# Mutating a nanobody against a RelE/ParE family toxin

The target is a type II toxin-antitoxin system RelE/ParE family toxin from Verrucomicrobiaceae.

Target sequence: MNEIVVLAGADTDMLRKFAELDEHSPEVADRFERDLHEALELISRHPQIGFGHLYPPYRKWSLRGWNMAIFYQPSGSRCFIHAVLDMRQAPEALQAILQARTHP

Starting nanobody, numbered sequentially along the chain: QVQLQESGGGLVQAGGSLRLSCAASGTIFDINSMGWYRQAPGKQREWVAGITEDGVGAYADFVKGRFTISRDNAKNTVFLQMNSLKPEDTAVYYCNRVFGPLSRGPGPWGKGTQVTVSS

Modelled complex:
Amino acid sequence: MNEIVVLAGADTDMLRKFAELDEHSPEVADRFERDLHEALELISRHPQIGFGHLYPPYRKWSLRGWNMAIFYQPSGSRCFIHAVLDMRQAPEALQAILQARTHP
Amino acid sequence: QVQLQESGGGLVQAGGSLRLSCAASGTIFDINSMGWYRQAPGKQREWVAGITEDGVGAYADFVKGRFTISRDNAKNTVFLQMNSLKPEDTAVYYCNRVFGPLSRGPGPWGKGTQVTVSS
């Protein structure tokens, strides 16, 4: 299993989404937290599971039911989580965010 | 293993202020976003505020403008400044990771600190 390392940008992405959902419904926010943890656990066990061709150098793993995706890079025994983004944004906005996140 | 120790609660009159502290121990790597939660008798525990490792804060709607979360990473400590307190803020307050250990969510929980706001 690879250790999950949540980088500062992804940390902010996750907290802001949680707060947004909690304002609407605490139950929905709790479900997001559970689904996110399940996805991160899957990435920890299977670091190569995400698509590697759409947003290099990142692998992308979709959060089913949330219109969001986890963007990460496996490196040795670790997986660095660079972003957790809403995929309904314009492709140019996504690329700009991901470019700014290549270094922690 | 993360260990959590809440303090700073007490009895205060409505309109008053309190500052809560949370000492967190364990590996720094396991303590990214931290949060405050509260539980009143007969109610479910609810999220109050959260803060990222680098200091970005977020708040539940019912405390917006009245509470401020902050952290001192050198001391592994999180704070909640509570101003303009109301009787409905009466609860046991807990700190924890917002996104806890992989596969388990937030937990384990500390003993909490009682905040009681009187009219």
């Amino acid at each position: 299993m690879n250790e999950i390392v949540v980088l500062a940008g992804a940390d902010t992405d996750m907290l802001r989404k949680f707060a947004e959902l909690d304002e609407h419904s605490p139950e929905v926010a709790d479900r997001f937290e559970r689904d996110l943890h399940e996805a991160l656990e899957l990435i920890s066990r299977h670091p190569q599971i995400g698509f590697g061709h759409l947003y290099p150098p990142y692998r992308k793993w979709s959060l089913r039911g949330w219109n969001m995706a986890i963007f990460y890079q496996p490196s040795g025994s670790r997986c660095f989580i660079h972003a957790v983004l809403d995929m309904r944004q314009a492709p140019e906005a996504l690329q700009a965010i991901l470019q700014a996140r290549t270094h922690p | 293993q993360v260990q959590l120790q809440e303090s700073g609660g007490g009895l205060v009159q409505a309109g008053g202020s309190l500052r809560l502290s949370c000492a967190a121990s364990g590996t720094i790597f396991d303590i990214n976003s931290m949060g405050w939660y509260r539980q009143a008798p007969g109610k479910q525990r609810e999220w109050v505020a959260g803060i990222t490792e680098d200091g970005v804060g977020a708040y539940a709607d019912f405390v917006k403008g009245r509470f401020t979360i902050s952290r001192d990473n050198a001391k592994n400590t999180v704070f909640l400044q509570m101003n303009s307190l109301k009787p409905e803020d009466t609860a046991v307050y807990y700190c924890n990771r917002v996104f806890g250990p992989l596969s388990r969510g937030p937990g384990p929980w500390g003993k909490g600190t009682q905040v009681t706001v009187s009219s």

All structures and binding changes here are computed predictions, not laboratory measurements.

## The CDR loops and the target's helices

Step 1 is Phe99Tyr/Leu102Thr/Ser103Asn in CDR3, and predicted affinity falls sharply. In the starting design, Phe99 sits against target Met14, Phe18, Phe32, Glu33 and Leu36, Leu102 rests on target Glu41, and Ser103 grazes target His37. The variant has no reliable pose. A hydroxyl may be unwelcome in that largely hydrophobic patch, but the other mutations could also be responsible. The start remains the working design.

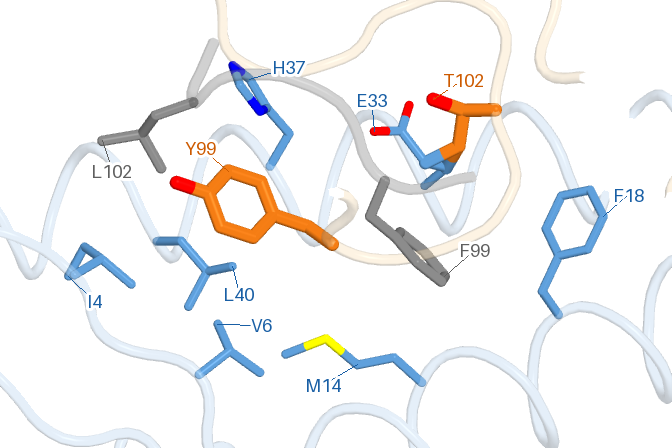
Phe99Tyr and Leu102Thr with target Met14, Phe18, His37 and Leu40; old side chains are gray, new ones orange and target residues blue. These views use one predicted model apiece and draw its polar contacts as dashes; the text goes by what most predictions agree on, which may be fewer bonds.

Step 2, Phe29Leu/Thr52Tyr/Phe99Tyr, is expected to reduce affinity greatly and is discarded. Phe29 in CDR1 has no consistent target contact, while Thr52 in CDR2 fits against target Asp11, Thr12 and Leu15, where a tyrosine could be too bulky. Again the model cannot place the binder confidently. Sharing Phe99Tyr with step 1 makes that mutation a suspect without isolating it.

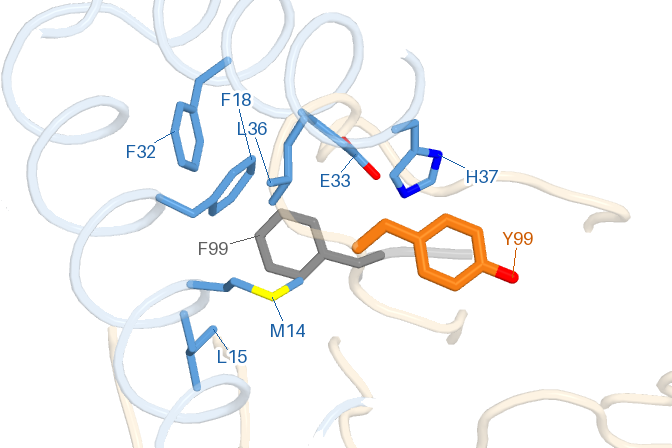
Phe99Tyr laid onto the earlier pose, among target Met14, Phe18, Phe32 and Leu36.

With Asp54Phe/Pro101Asn in step 3, predicted affinity rises. In CDR2, Asp54 only brushes target Ala8 and Thr12, whereas Phe54 packs against Ala8, plausibly a better partner for a ring than for a charge. Position 101 trades a faint contact with target His37 for one with Glu33. The pose shifts: Phe99 adds packing on target Leu15 and a backbone hydrogen bond to Glu33, and framework Asp61 settles against target Glu23. This becomes the working design.

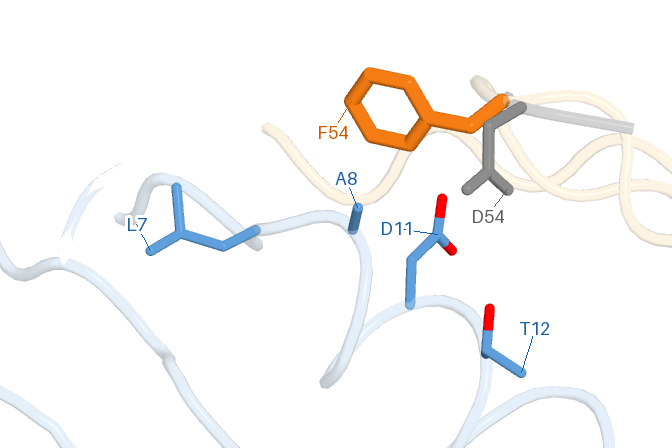
Asp54Phe beside target Leu7, Ala8, Asp11 and Thr12.

## Around the target's acidic residues

Step 4 makes Ser33Ala/Arg104Gly, and predicted affinity drops steeply. In the working design, Ser33 in CDR1 hydrogen-bonds to target Asp11. Arg104 in CDR3 forms salt bridges with target Asp22 and Asp30, rests on Pro26 and hydrogen-bonds to its backbone. Neither replacement side chain can make those polar interactions, which may explain why no dependable pose emerges. The pair is dropped.

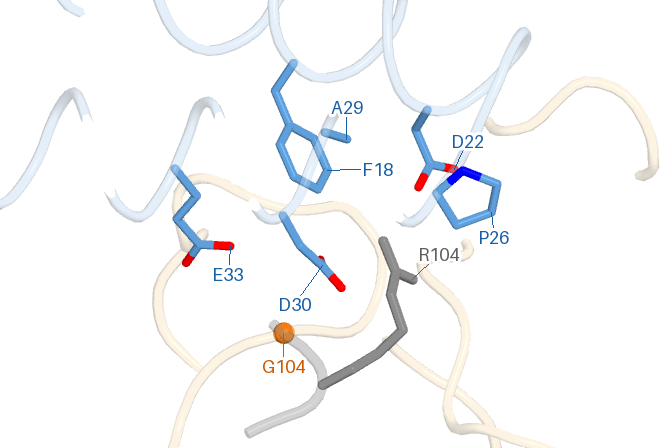
Arg104Gly laid onto the earlier pose, with target Asp22, Pro26 and Asp30.

In step 5, Ser33Arg/Phe54Ile/Arg104Tyr is expected to reduce affinity by a wide margin, so it is set aside. Arginine could in principle pair with target Asp11, but needs much more room than serine. Isoleucine replaces the ring on target Ala8, and tyrosine has no charge to offer target Asp22 and Asp30. With the pose uncertain, these remain possibilities.

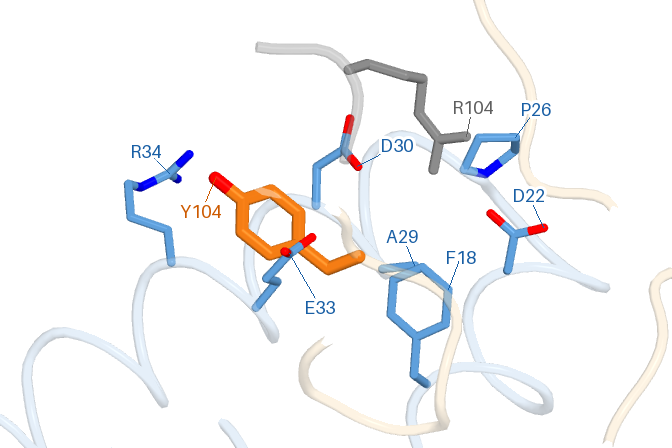
Arg104Tyr on the earlier pose, near target Asp22, Pro26 and Asp30.

Step 6 brings Asp30Val/Gly100Asp/Leu102His and a large fall in predicted affinity. Binder Asp30 lies against target Ile4 and near the like-charged Glu3, so valine looks reasonable there. However, Asp100 puts an acid where glycine skims target Glu33, and His102 replaces a leucine packed on target Glu33 and Arg34. Repulsion is one possible cause, though there is no trustworthy pose to check. None is kept.

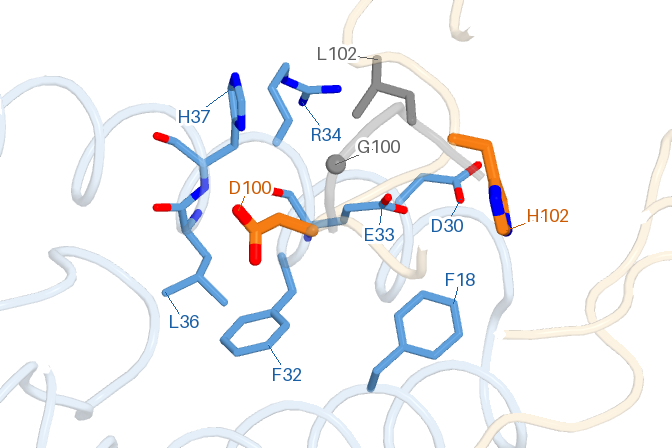
Gly100Asp and Leu102His placed on the earlier pose, with target Glu33, Arg34 and His37.

For step 7, Thr52Asn/Asn101His/Arg104Asn, predicted affinity falls far below that of the working design, which stays. Thr52 loses the methyl-bearing side chain that packs on target Asp11 and Leu15, while Asn101 has only a marginal contact with target Glu33 to lose. As in steps 4 and 5, the charge at 104 disappears and the binder cannot be placed reliably.

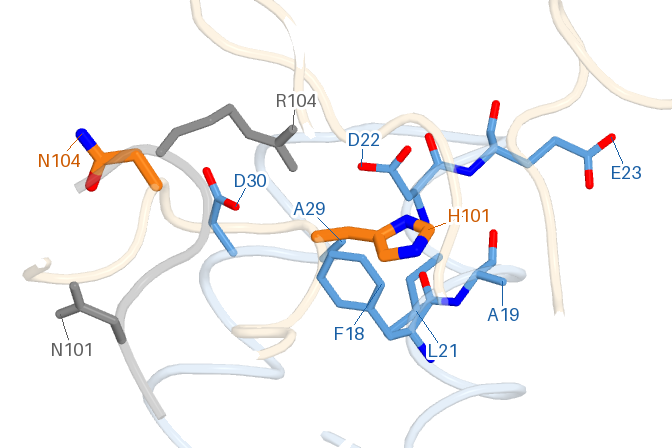
Arg104Asn and Asn101His laid onto the earlier pose, with target Asp22, Glu23 and Asp30.

## The target's N-terminal strand and neighbouring helices

Step 8, Ser33Val/Glu53Arg/Asn101Leu, is expected to enhance affinity and becomes the working design. Val33 exchanges the hydrogen bond to target Asp11 for packing on Asp11 and Leu15. Glu53 in CDR2 had a backbone hydrogen bond to target Asp11 but put a like charge beside it; Arg53 removes that conflict and hydrogen-bonds to the backbone of target Val6. Leu101 packs on Val6, and its backbone bonds to target His37.

The pose moves again, bringing Leu102 against target Ile4, Leu40 and Glu41. Phe99 loses its backbone bond to target Glu33, and Arg104 leaves target Asp22 and Pro26. Added hydrophobic contact and better-matched charges probably outweigh those losses, though no single mutation can take the credit.

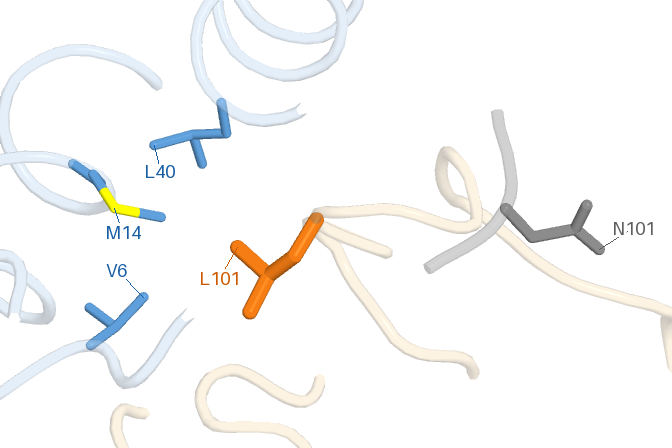
Asn101Leu with target Val6, Met14 and Leu40, the old binder laid onto the new pose.

Step 9 introduces Gly50Asp/Phe54Met in CDR2, and predicted affinity falls heavily. Gly50 only just reaches target Leu15, so aspartate would add bulk and charge beside a hydrophobic residue. Methionine replaces the flat ring on target Ala8 with a flexible chain. No convincing pose results, and both are discarded.

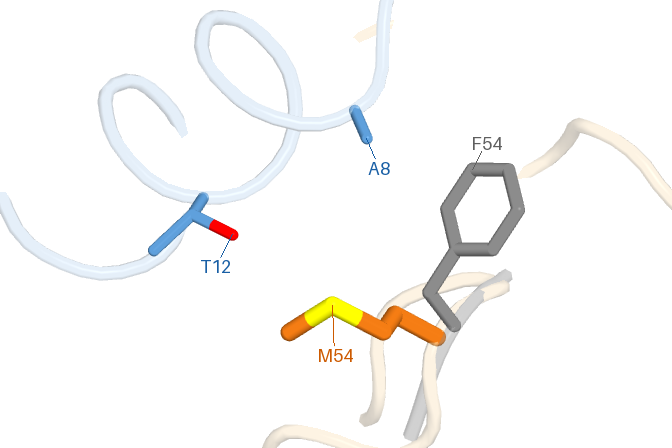
Phe54Met laid onto the earlier pose, beside target Ala8 and Thr12.

Phe54Trp/Arg104Ser/Gly105Ala, step 10, is expected to reduce affinity substantially and is not adopted. Trp54 covers more of the target, reaching Leu7 and Asp11 as well as Ala8. But Arg104, which now pairs with target Glu33 and lies along His37 and the like-charged Arg34, gives way to a serine with no steady contact. Ala105 loses glycine's backbone bond to Glu33. Phe99 also leaves target Phe32, and Leu101 loses its His37 bond, suggesting that a loosened CDR3 costs more than the larger ring adds.

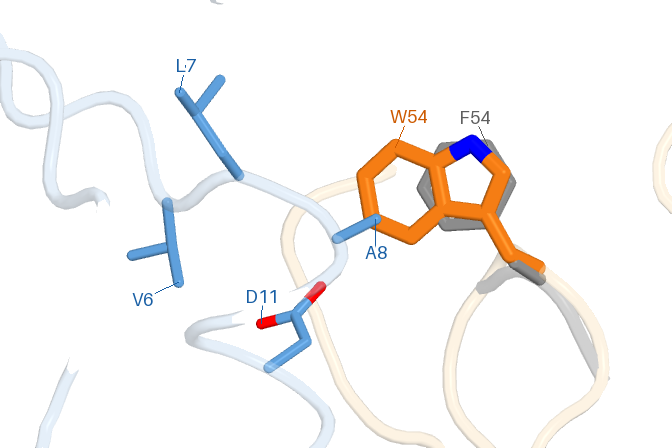
Phe54Trp with target Val6, Leu7, Ala8 and Asp11.

In step 11, Gly50Glu/Arg104Ala sends predicted affinity far down. The pair puts an acid near target Leu15 again and removes the salt bridge to target Glu33. Either could explain the lack of a credible pose, and the working design is unchanged.

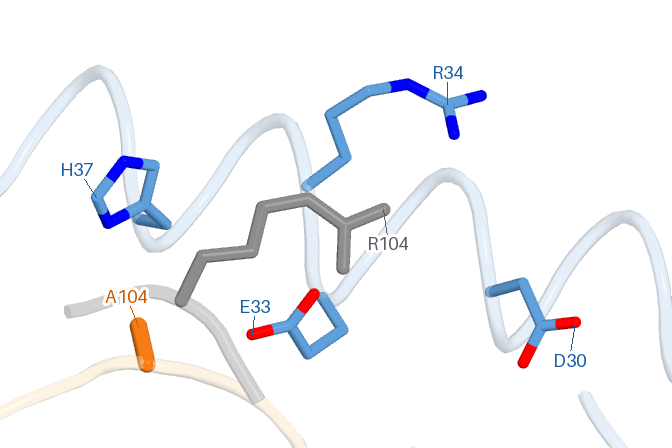
Arg104Ala on the earlier pose, with target Asp30, Glu33, Arg34 and His37.

Step 12 is Arg53Ser/Ala58Arg/Leu101Glu, which is expected to reduce affinity severely and is dropped. Serine is probably too short to reproduce Arg53's bond to the target Val6 backbone. The other mutations put charges at hydrophobic contacts, Ala58 in CDR2 on target Leu15 and Leu101 on target Val6. The model finds no settled pose.

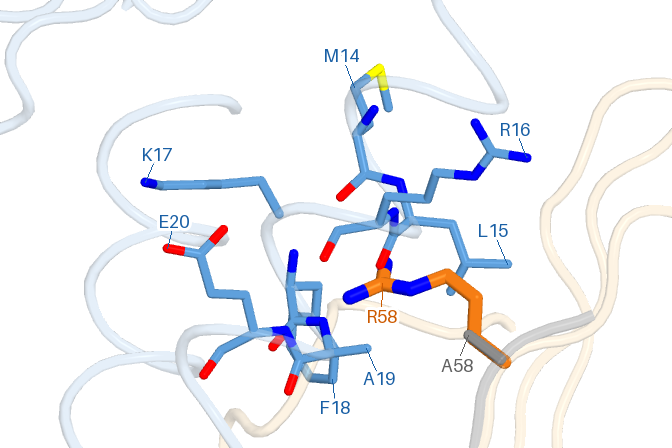
Ala58Arg laid onto the earlier pose, near target Leu15, Arg16 and Ala19.

## CDR2 near target Leu15, and the CDR3 loop

Step 13 makes two small CDR2 changes, Thr52Ser/Gly57Ser, and predicted affinity falls a long way. Ser52 hydrogen-bonds to target Thr12 but gives up threonine's packing on Asp11 and Leu15, and Ser57 loses glycine's light touch on Leu15. Val56 gains contact with Thr12, while Leu102 leaves target Ile4 and Leu40 and Leu101 loses its His37 bond. A small CDR2 adjustment seems able to unseat CDR3. Neither mutation is kept.

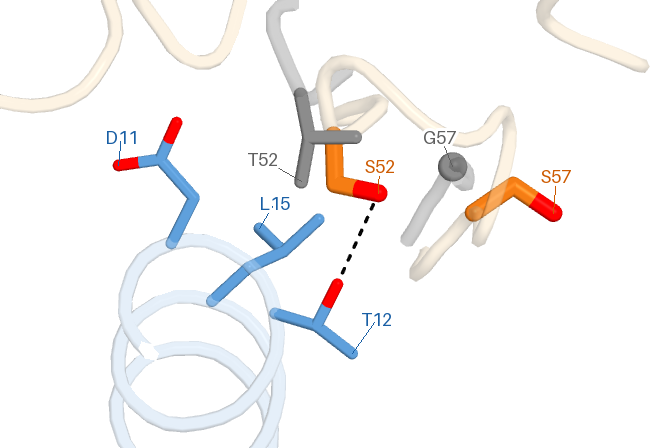
Thr52Ser and Gly57Ser beside target Asp11, Thr12 and Leu15.

With Val33Gly/Arg104Gly in step 14, predicted affinity again drops sharply, and the pair is discarded. Gly33 scarcely reaches target Asp11 and no longer covers Leu15, while Gly104 makes no lasting contact. Val98 comes off target Phe18, Phe99 off Phe32 and Leu101 off Val6, so the missing side chains may have been supporting the neighbouring packing.

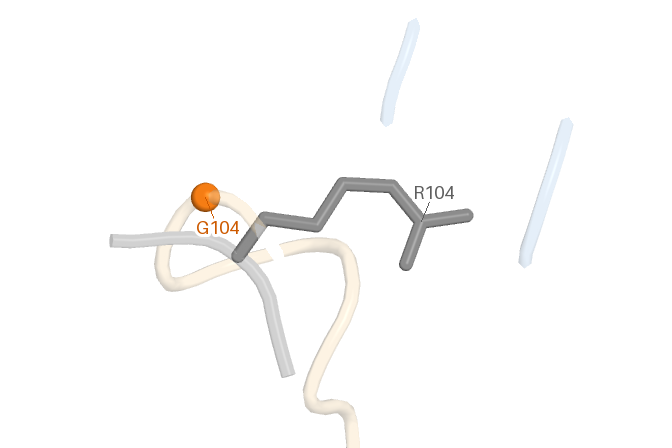
Arg104Gly with the old binder laid onto the new pose; no target residue is close enough to be drawn.

Step 15, Ile51Met/Thr52Asn/Val98Met, is expected to reduce affinity considerably. Met51, like isoleucine, hardly meets target Leu15. Asn52 hydrogen-bonds to target Asp11 and Thr12 but leaves Leu15, which Met98 in CDR3 now reaches alongside Phe18. Phe54 and Val56 gain contacts too. Yet Phe99 loses target Phe32 and Leu102 loses Ile4 and Leu40, and that hydrophobic packing appears to matter more. The working design stays.

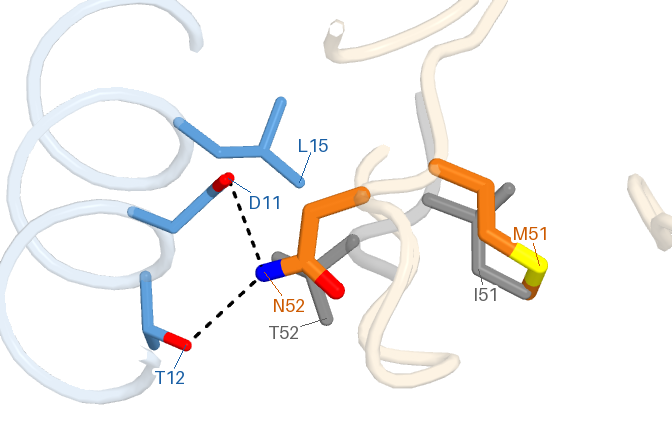
Thr52Asn and Ile51Met with target Asp11, Thr12 and Leu15.

Ile51Ser/Leu101Pro in step 16 produces a large drop in predicted affinity and is left behind. Position 51 still just grazes target Leu15. Pro101 rests on target His37 but loses the Val6 packing and the backbone bond to His37; proline has no amide hydrogen to donate and restricts the loop's shape. Phe99 again comes away from target Phe32, and Leu102 from Ile4 and Leu40.

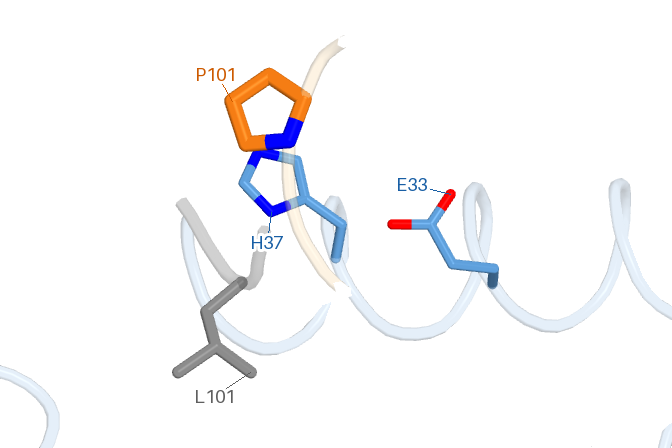
Leu101Pro with target Glu33 and His37, the old binder laid onto the new pose.

Step 17 combines Gly57Arg/Ser103Gly/Arg104His, and predicted affinity falls steeply. Arg57 remains at the fringe of target Leu15. Gly103 and Gly100 gain backbone bonds to target His37, and Val56 meets Thr12. His104 lies on target Arg34 and Glu38 without the Glu33 salt bridge, and Leu102 loses target Leu40. The new bonds apparently do not compensate, and the variant is dropped.

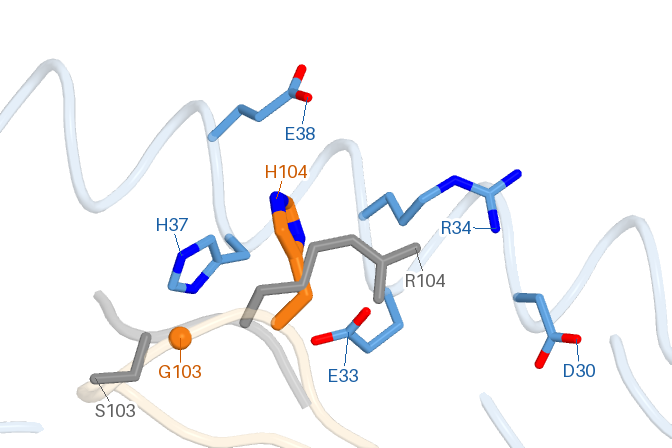
Arg104His and Ser103Gly near target Glu33, Arg34, His37 and Glu38.

In step 18, Gly57Ala/Leu102Pro/Gly107Ile is expected to enhance affinity and is carried forward. Ala57 still only brushes target Leu15, Pro102 keeps leucine's contacts with target Ile4, Leu40, Glu41 and Ser44, and position 107 in CDR3 stays off the target. Asn32 in CDR1 gains a hydrogen bond to target Asp11, while Leu101 loses its His37 bond and Arg104 its packing on Arg34 and His37. These contacts do not clearly explain the gain; stiffer loops are one possibility.

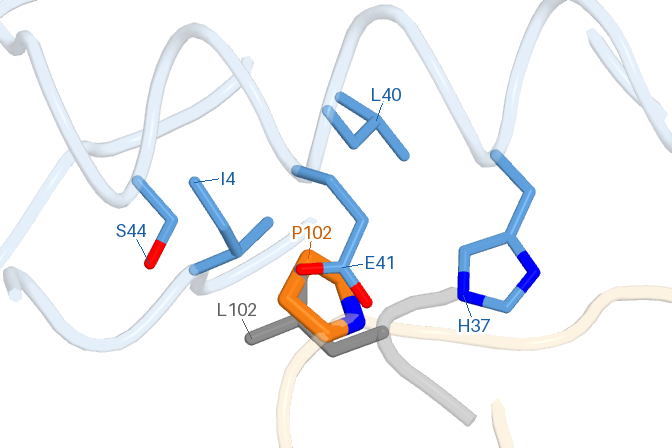
Leu102Pro among target Ile4, His37, Leu40, Glu41 and Ser44.

Step 19, Val56Gly/Ala57Leu/Phe99Leu, is expected to reduce affinity greatly and is not kept. Positions 56 and 57 stay peripheral, both skimming target Leu15. Leu99 holds target Met14, Phe18 and Glu33 but no longer reaches Leu15, Phe32 or Leu36, and Pro102 loses target Ser44. Leucine probably fills this patch less well than an aromatic ring.

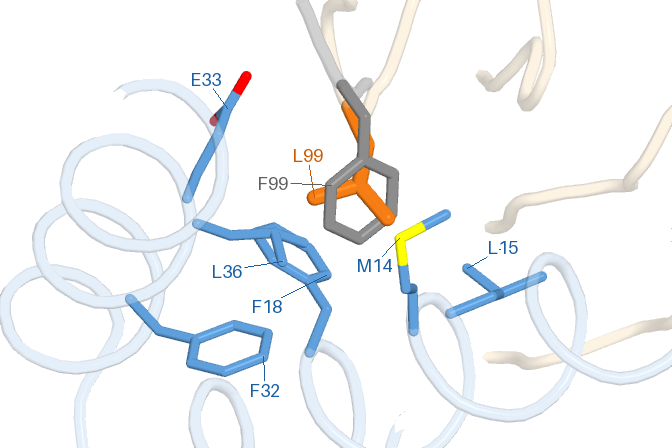
Phe99Leu with target Met14, Leu15, Phe18, Phe32, Glu33 and Leu36.

## The whole interface

The best design comes from step 18 and carries the mutations of steps 3, 8 and 18. Its interface is confidently modelled, and its predicted affinity is far above the start's.

Final sequence: QVQLQESGGGLVQAGGSLRLSCAASGTIFDINVMGWYRQAPGKQREWVAGITRFGVAAYADFVKGRFTISRDNAKNTVFLQMNSLKPEDTAVYYCNRVFGLPSRGPIPWGKGTQVTVSS

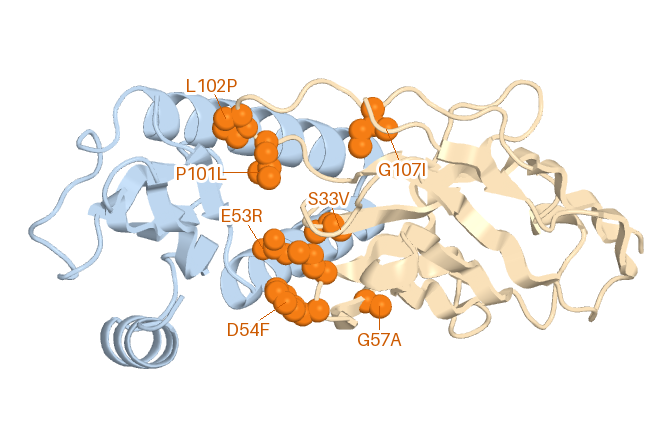
The final complex, with the target pale blue, the binder pale orange and side chains that differ from the start as orange spheres.

The predictions favor a hydrophobic centre, with binder Phe99 against target Met14, Leu15, Phe18, Phe32 and Leu36. Val98 and framework Trp47 cover target Phe18, and compact side chains at 33, 52 and 58 surround Leu15. Nonpolar residues extend the contact outward: Leu101 on target Val6, Pro102 on Ile4 and Leu40, and Phe54 on Ala8.

Target Asp11 is best served by hydrogen-bond donors and positive charge, here Asn32 and a salt bridge from Arg53, which also bonds to the target Val6 backbone. Gly100 adds a backbone bond to target Glu33. Arg104 is worth retaining, since every variant replacing it fares much worse, although it is not among the final design's main contacts.

Because mutations always come in groups, the warnings are inferences too. The predictions disfavor charges beside target Leu15 and Val6, acids beside Asp11 or Glu33, tyrosine or leucine at binder position 99, and the tested replacements for Thr52. They also disfavor extra hydrogen bonds gained at the cost of CDR3's packing on target Phe32, Ile4 and Leu40.